Researcher: How does a nanobody grip a site where aromatic side chains on helices lie beside polar, asparagine-rich loops? It has to cover greasy surface while satisfying hydrogen bonds nearby. The target is a bacterial four helix bundle protein.

Target sequence: MAKINSFEEINAWKESRDFNKAIYELTNRGDFEKDFDLKRQIRRASVSISSNIAEGFERNTNREFIHFLYVSKASAGEVRSQLYLALDLGYLEKEEFIILKEKIENISKMLSGFIKYLDN

Starting nanobody: AVQLQASGGGFVQPGGSLRLSCAASGFTVSGNNMGWFRQAPGKEREFVSYILSFEGLTYYADSVKGRFTISRDNSKNTVYLQMNSLRAEDTATYYCAKIKLVNFNRLEATVDYWGQGTQVTVSS

The two are predicted to dock like this:
């Protein structure tokens, strides 16, 4: 039996895991912590990124995996949109926003590259 | 035209080491999934190791894990198989190959191109 591949080795999953932690830390601070609706929505979207990578991997074909990777990419876009709202509402500083936006954009690029790899 | 030239085989005593090389032309090894396979007399060709273009991930057959290391040198367009702690059961013709993964999570692949084999013989 060859070495068993696992989703924990995939860089897009590792980066999304770290990003989830950053979103939970952000949404537990100051006025963001008190905005129950936005906090819940952005946490759900962020967790969906890593969850769909894992679920797609546990499906049995590259085609199914690609489908779930597209869901992860859509969730990354949702988080990016919500970060702009959080910035506008004063829940995070500009420097923090730039860092988080770059991280989510890099995750999206990793997902696109992985989809392309699996597709051919 | 695609060519894969495997070399580095030979005779070695048990416990010894060999390094196989696979020089590629007609495509870049860095942009492709590559593998090593082996075939002992009277047996089917079996998977030994893969190196993927995706994130440089490497995989090994259980029988060689911890003893063999696959690597690549992109500047030389070459894939290597470092074989340590060799055993009699490692005796086989070794082939490098350009592969295509048809199932990423089960490491199921087809071979696009086979290289010529290089003989490895391990005997006391």
């Amino acid at each position: 039996m060859a070495k068993i591949n696992s989703f924990e080795e995939i860089n897009a999953w590792k980066e999304s895991r770290d990003f989830n932690k950053a979103i939970y830390e952000l949404t537990n601070r100051g006025d963001f912590e008190k905005d129950f609706d936005l906090k819940r929505q952005i946490r759900r979207a962020s967790v969906s990124i890593s969850s769909n990578i894992a679920e797609g991997f546990e499906r049995n074909t590259n085609r199914e995996f690609i489908h779930f990777l597209y869901v992860s990419k859509a969730s990354a876009g949702e988080v990016r949109s919500q970060l702009y709202l959080a910035l506008d509402l004063g829940y995070l500083e500009k420097e923090e926003f730039i860092i988080l936006k770059e991280k989510i954009e890099n995750i999206s690029k990793m997902l696109s590259g992985f989809i392309k790899y699996l597709d051919n | 035209a695609v060519q894969l030239q495997a070399s580095g085989g030979g005779f070695v005593q048990p416990g010894g080491s060999l390094r196989l090389s696979c020089a590629a032309s007609g495509f870049t090894v860095s942009g492709n999934n590559m593998g090593w396979f082996r075939q002992a007399p009277g047996k089917e060709r079996e998977f030994v190791s893969y190196i993927l273009s995706f994130e440089g991930l490497t995989y090994y057959a259980d029988s060689v894990k911890g003893r063999f290391t696959i690597s690549r040198d992109n500047s030389k367009n070459t894939v290597y198989l470092q074989m340590n702690s060799l055993r009699a059961e490692d005796t086989a013709t070794y082939y490098c190959a350009k592969i295509k993964l048809v199932n990423f999570n089960r490491l199921e692949a087809t071979v696009d191109y086979w290289g010529q084999g290089t003989q490895v013989t391990v005997s006391s």

Modeller: Every structure here, and every gain, loss or lack of change, is a computed estimate rather than a measurement. Numbering is sequential along each chain, not an antibody scheme.

At the start, the binder's CDR3 sets Phe104 against target Phe57, Phe65, Phe114, Tyr117 and Leu118. Binder Phe54 in CDR2 and Asn33 in CDR1 also meet Tyr117, while binder Glu55, Asn103 and Asn105 hydrogen-bond to the target's backbone. Each candidate makes one swap in the working design, the best so far, and is compared with it.

Researcher: What does asparagine in place of Arg106, in CDR3, do?

Modeller: It ranks far worse. The arginine only grazes target Asn60, yet the variant has no reliable predicted placement. So slight a contact does not explain the drop.

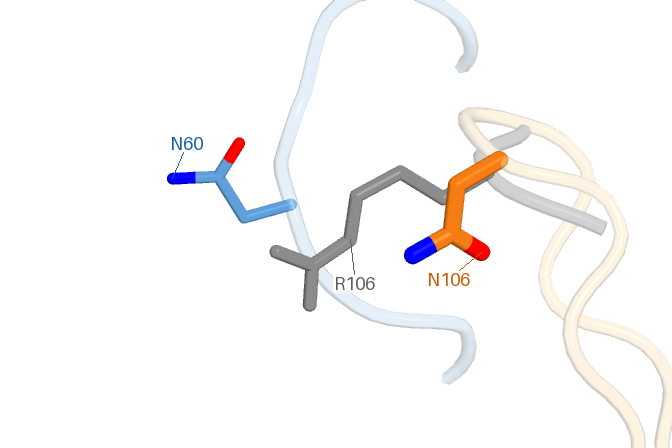
Asparagine (orange) in place of Arg106 (gray), with target Asn60 in blue. Only one of the repeated predictions is pictured each time, with dashes for its possible hydrogen bonds; the text counts only contacts that most of the models share.

Researcher: And tyrosine in place of Leu101, in the same loop?

Modeller: The calculation strongly disfavors it. Leucine brushes target Asn62 and Tyr117, and with tyrosine the complex cannot be modelled confidently. The ring may be too bulky for this position.

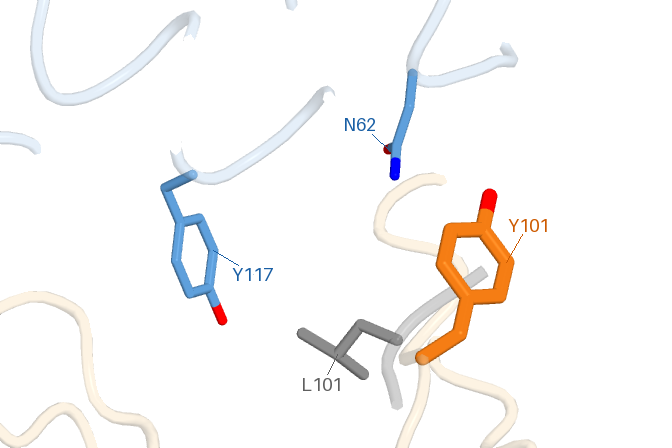
Tyrosine in place of Leu101, overlaid on the earlier pose beside target Asn62 and Tyr117.

Researcher: What about tyrosine in place of Asn105, also in CDR3?

Modeller: That is a much poorer predicted binder. Asparagine rests against target Phe57 and hydrogen-bonds to the backbone of Phe57 and Arg59. No trustworthy pose emerges with tyrosine, perhaps because a large ring cannot fit so near the target's main chain.

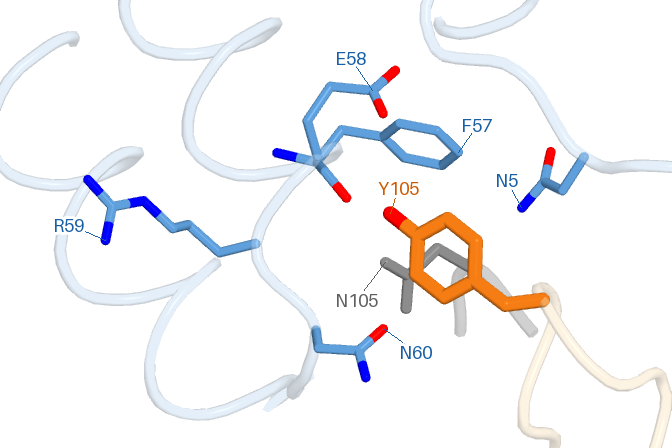
Tyrosine in place of Asn105, overlaid on the earlier pose near target Phe57, Arg59 and Asn60.

Researcher: How does isoleucine in place of Leu101 fare?

Modeller: It ranks better and becomes the working design. Like leucine, it only skims target Asn62 and Tyr117. The gains lie elsewhere: binder Phe54 and Phe104 reach target Ile10, and framework Phe47 meets target Lys3. Isoleucine branches closer to the backbone, which may shape CDR3 so that the aromatic residues seat better.

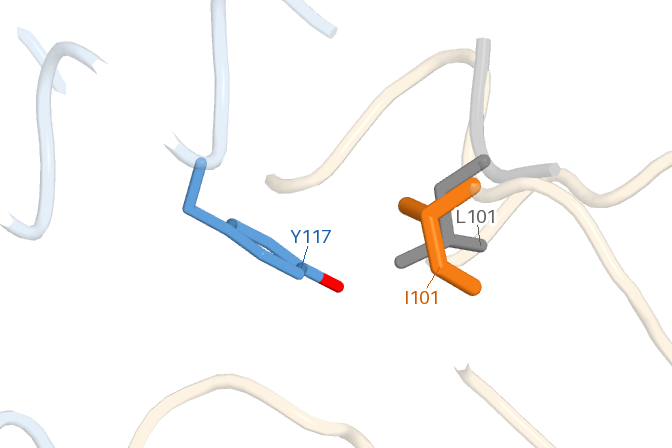
Isoleucine in place of Leu101, beside target Tyr117.

Researcher: In CDR2, what comes of leucine in place of Glu55?

Modeller: This candidate ranks much worse. Glutamate lies against target Asn11 and hydrogen-bonds to its backbone. A leucine side chain cannot make that bond, which may be why the variant finds no dependable pose.

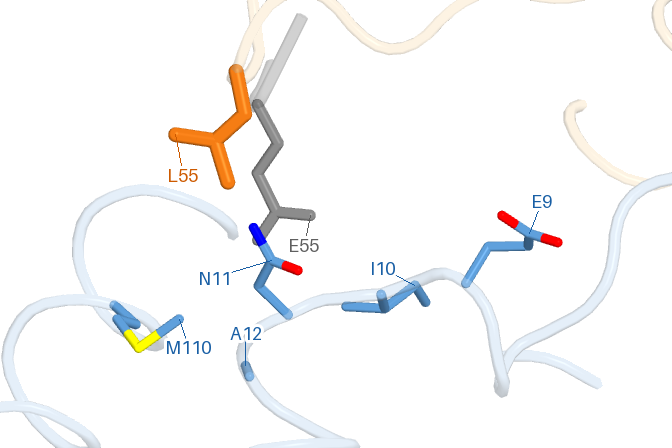
Leucine in place of Glu55, overlaid on the earlier pose near target Ile10, Asn11 and Ala12.

Researcher: And aspartate in place of Asn33, in CDR1?

Modeller: It is strongly favored by the calculation and is carried forward. Both side chains touch target Tyr117 and hydrogen-bond to it, but a charged carboxylate is plausibly the better acceptor for a tyrosine hydroxyl. The backbone of binder Val102 also gains a hydrogen bond to target Asn62, while binder Phe47 loses its contact with target Lys3.

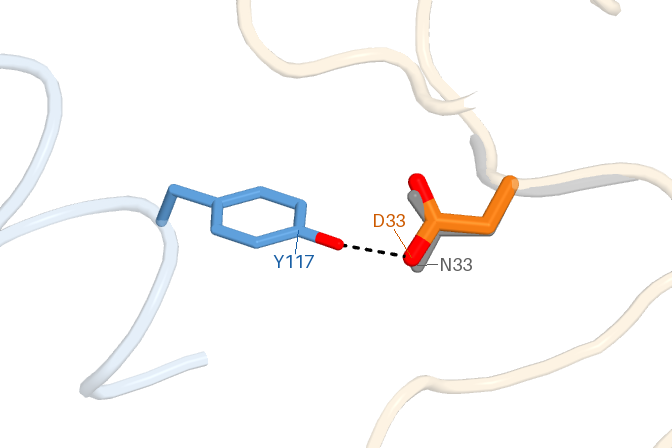
Aspartate in place of Asn33, with target Tyr117.

Researcher: What happens with serine in place of Asn105?

Modeller: That gives a better predicted binder, so Ser105 joins Ile101 and Asp33 in the working design. Serine keeps the asparagine's contact with target Phe57 and the hydrogen bond to its backbone. The contacts alone do not explain the gain, though a smaller polar group may fit more easily, consistent with the tyrosine result.

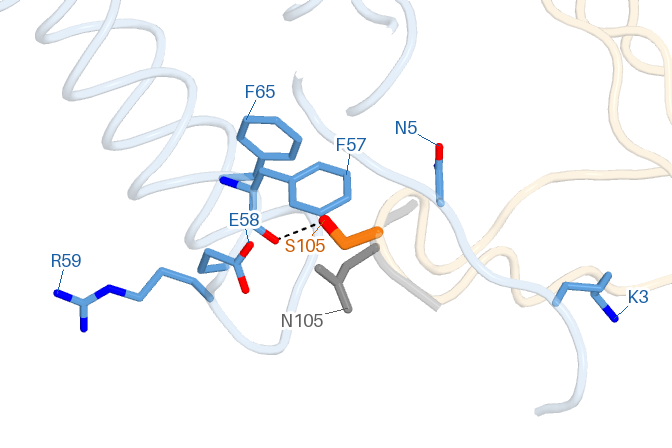
Serine in place of Asn105, near target Asn5, Phe57, Arg59 and Phe65.

Researcher: How about isoleucine in place of Phe54?

Modeller: It ranks far worse. The phenylalanine spans target Ile10, Phe114 and Tyr117, whereas isoleucine misses Ile10. Hydrogen bonds from binder Tyr59 and the Phe104 backbone to target Asn5 disappear too, although binder Leu57 picks up Phe114. Being hydrophobic seems insufficient here without the ring's reach.

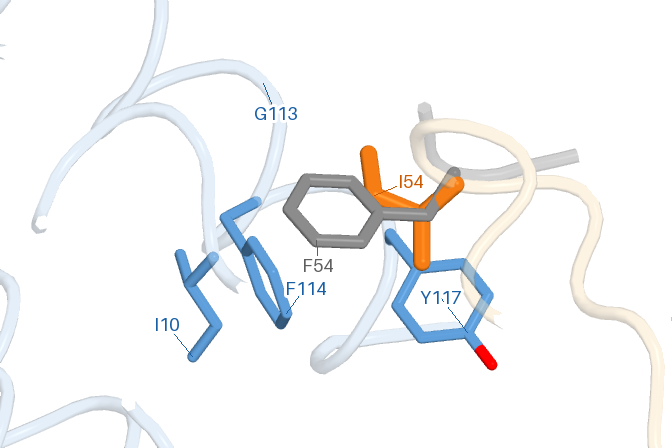
Isoleucine in place of Phe54, with target Ile10, Phe114 and Tyr117.

Researcher: What does leucine in place of Ile101 do, now that other positions have changed?

Modeller: The reversal is heavily disfavored by the calculation. Leucine still makes only glancing contact, now with target Asn62 and Asn120. Binder Phe54 and Phe104 both lose target Ile10, the contact that arrives with isoleucine. This supports the idea that position 101 acts by positioning other residues.

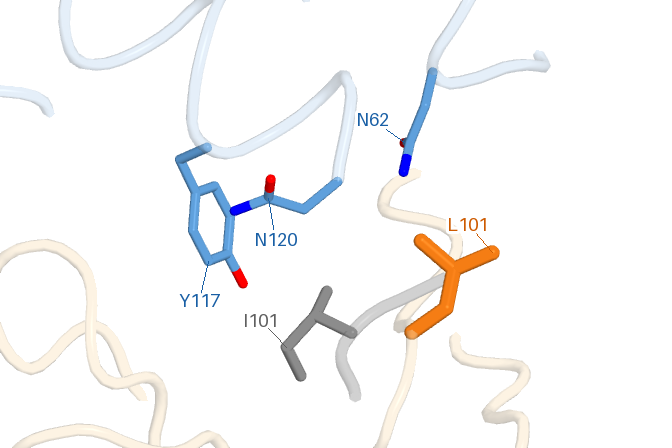
Leucine in place of Ile101, near target Asn62, Tyr117 and Asn120.

Researcher: And next door, leucine in place of Val102?

Modeller: The result is a far poorer predicted binder. The backbone hydrogen bond to target Asn62 survives, but binder Phe54 leaves target Ile10, and binder Glu55 bonds to the side chain of target Asn11 instead of its backbone. As at 101, branching near the main chain may help hold the loop's shape.

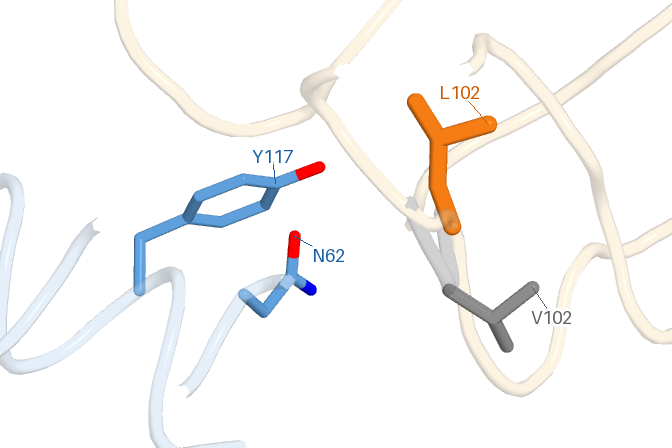
Leucine in place of Val102, with target Asn62 and Tyr117.

Researcher: What of serine in place of Glu55?

Modeller: It ranks much worse. The binder shifts, and in exchange for glutamate's hold on target Asn11, serine touches target Ala22 and bonds through its own backbone to target Glu25. Binder Phe54 loses target Ile10, and Phe104 loses target Phe65. Taken with leucine, this suggests that the position needs both length and a hydrogen-bond acceptor.

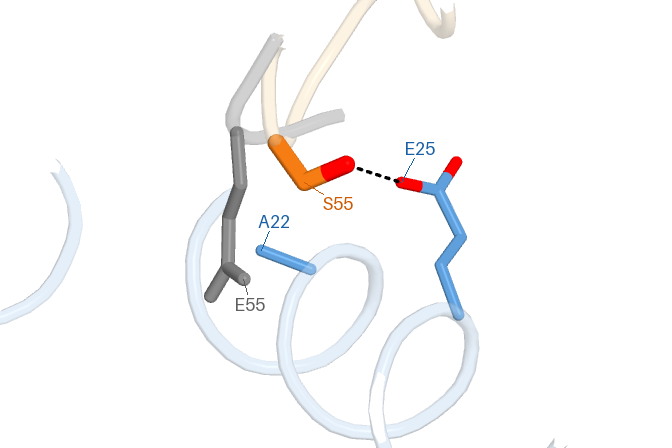
Serine in place of Glu55, with the old binder overlaid on the new pose near target Ala22 and Glu25.

Researcher: How does histidine in place of Arg106 compare?

Modeller: The calculation disfavors it by a wide margin. In the working design, arginine now hydrogen-bonds to target Asn60, and histidine does so too. However, the pose moves, and the binder loses its hydrogen bonds to target Asn5 and the contact of Phe54 with target Ile10. A shorter side chain may reach Asn60 only at a cost elsewhere.

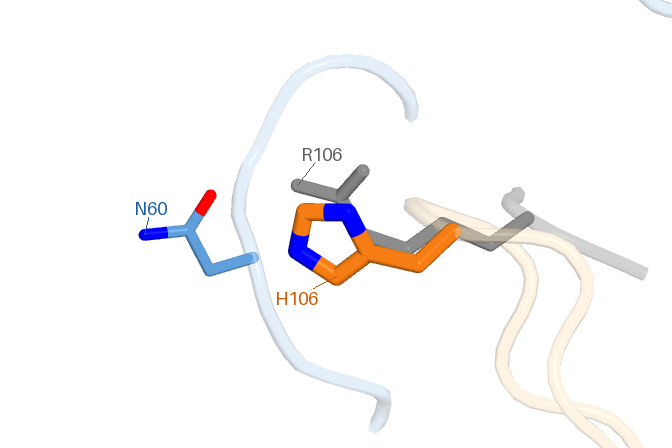
Histidine in place of Arg106, beside target Asn60.

Researcher: What follows from leucine in place of Phe104?

Modeller: It makes a much poorer predicted binder. The backbone still bonds to target Asn5 and Asn62, and leucine retains target Phe114 and Leu118, but it gives up Ile10, Phe57, Phe65 and Tyr117. The smaller side chain appears to underfill this largely aromatic pocket.

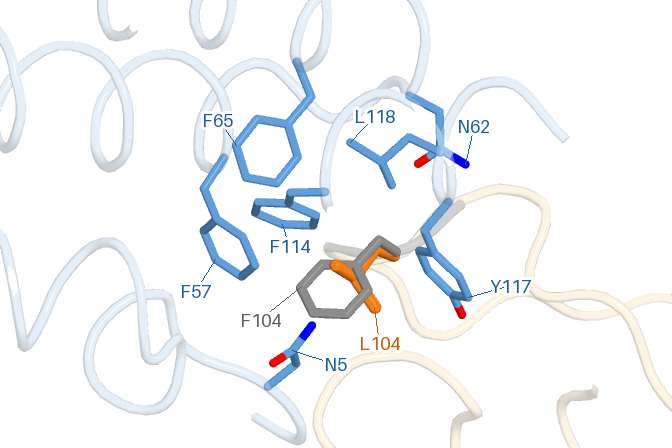
Leucine in place of Phe104, among target Phe57, Phe65, Phe114, Tyr117 and Leu118.

Researcher: And isoleucine in place of Leu52, in CDR2?

Modeller: That swap ranks far worse. Leucine scarcely meets target Tyr117, while isoleucine makes fuller contact with it. No contact is lost, so the contacts leave this outcome unexplained.

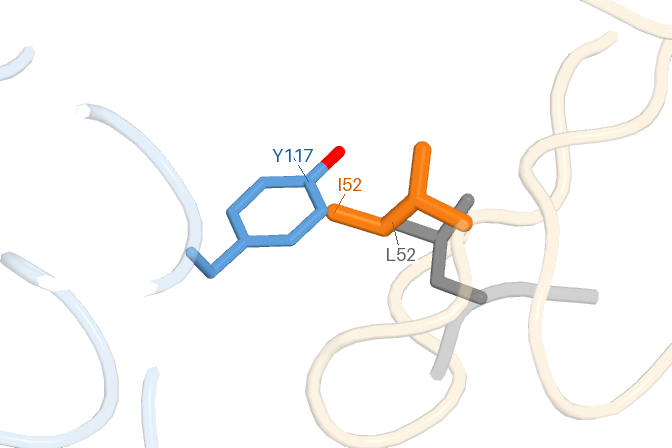
Isoleucine in place of Leu52, next to target Tyr117.

Researcher: Back in CDR3, what about tyrosine in place of Asn103?

Modeller: It is strongly disfavored by the calculation. Asparagine hydrogen-bonds to the backbone of target Asn60, whereas tyrosine merely brushes target Asn62. The binder changes position, gaining contacts with target Glu9 and Lys3 but losing its hydrogen bonds to Asn5. The short amide probably helps align the two loops.

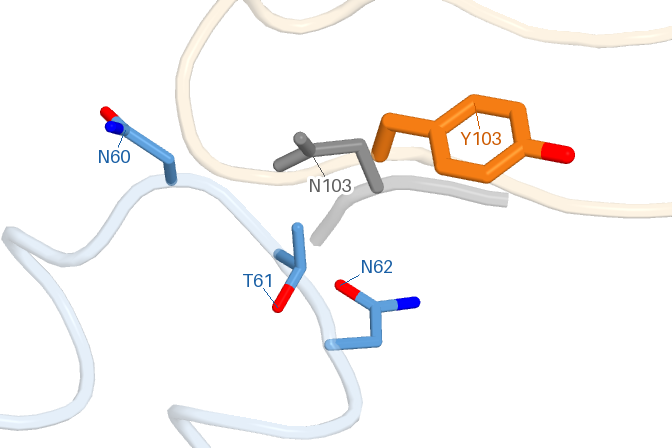
Tyrosine in place of Asn103, with target Asn60, Thr61 and Asn62.

Researcher: How does phenylalanine in place of Ile101 do?

Modeller: It ranks much worse. Light contact with target Asn62 and Tyr117 gives way to light contact with Asn120, and the pose shifts. Binder Phe54, Tyr59 and Asn103 lose interactions with target Ile10, Asn5 and Asn60 respectively. As with tyrosine, a ring seems hard to accommodate here.

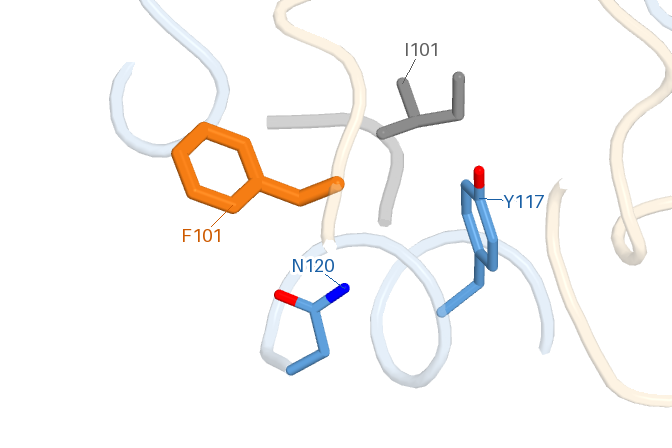
Phenylalanine in place of Ile101, near target Tyr117 and Asn120.

Researcher: What is the effect of aspartate in place of Leu52?

Modeller: This candidate is a far poorer predicted binder. Either residue only grazes target Tyr117, but with aspartate binder Phe54 loses target Ile10, Tyr59 loses its bond to target Asn5, and Glu55 trades the backbone of target Asn11 for its side chain. Since isoleucine also fares badly, leucine's particular shape may support CDR2.

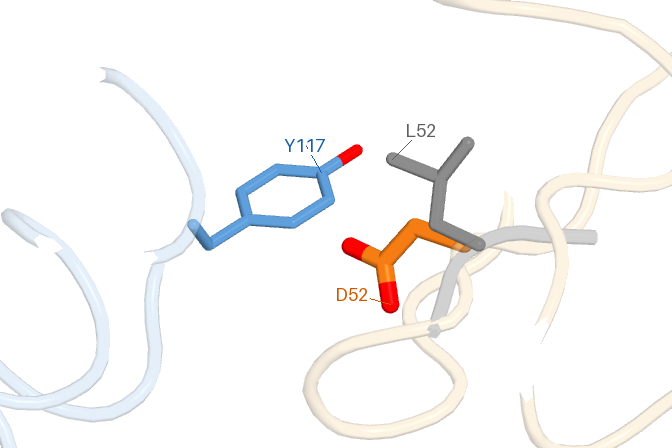
Aspartate in place of Leu52, beside target Tyr117.

Researcher: And glutamine in place of Asn103?

Modeller: The calculation sharply disfavors it. The amide bonds to the backbone of target Asn62 instead of Asn60, and the binder is displaced. Its Phe54 leaves target Ile10, and its Tyr59 and Phe104 lose their bonds to target Asn5. One extra methylene appears enough to upset the alignment.

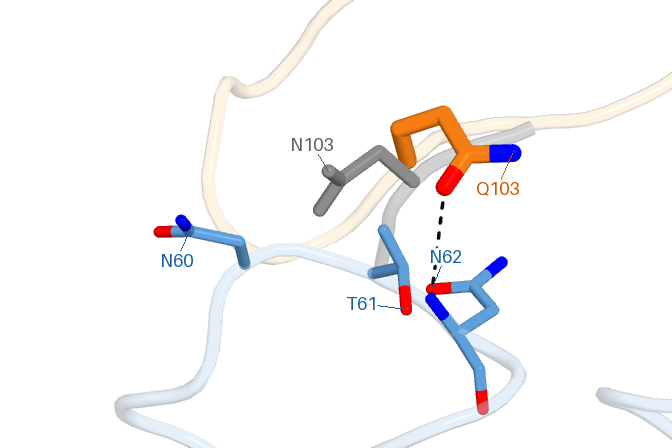
Glutamine in place of Asn103, with target Asn60, Thr61 and Asn62.

Researcher: Which design stands best overall?

Modeller: The one with aspartate in place of Asn33, isoleucine in place of Leu101 and serine in place of Asn105. It ranks far better than the start, and its interface is predicted with confidence.

Its sequence: AVQLQASGGGFVQPGGSLRLSCAASGFTVSGNDMGWFRQAPGKEREFVSYILSFEGLTYYADSVKGRFTISRDNSKNTVYLQMNSLRAEDTATYYCAKIKIVNFSRLEATVDYWGQGTQVTVSS

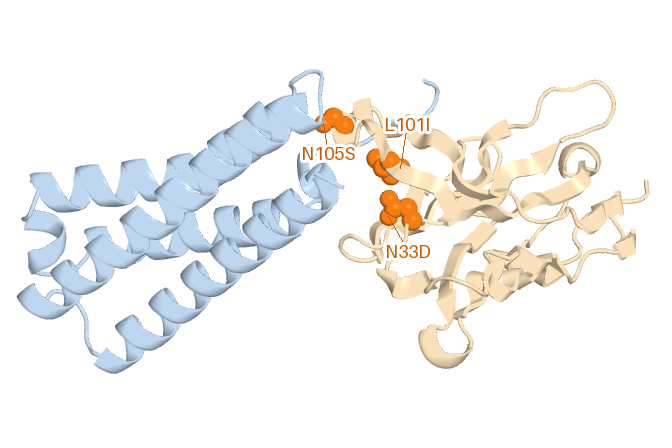
The whole complex, with the target pale blue, the binder pale orange and the changed side chains Asp33, Ile101 and Ser105 as orange spheres.

Researcher: So what does this target want from a binder?

Modeller: The predictions favor an aromatic core, with phenylalanine at binder position 104 filling the hydrophobic pocket and another at 54 spanning target Ile10, Phe114 and Tyr117. Around it, they favor polar side chains of matched length: aspartate at 33 for target Tyr117, arginine at 106 for target Asn60, and glutamate at 55, asparagine at 103 and serine at 105 for the target's backbone at Asn11, Asn60 and Phe57 respectively.

They also favor binder Ile101, Val102 and Leu52, whose side chains hardly meet the target and probably shape the loops. They disfavor rings at 101, 103 and 105, smaller aliphatic residues at 54 and 104, and shorter side chains at 55 and 106. Many poorer candidates add contacts while losing those to target Ile10 or Asn5, so a new contact is worth judging by what it displaces.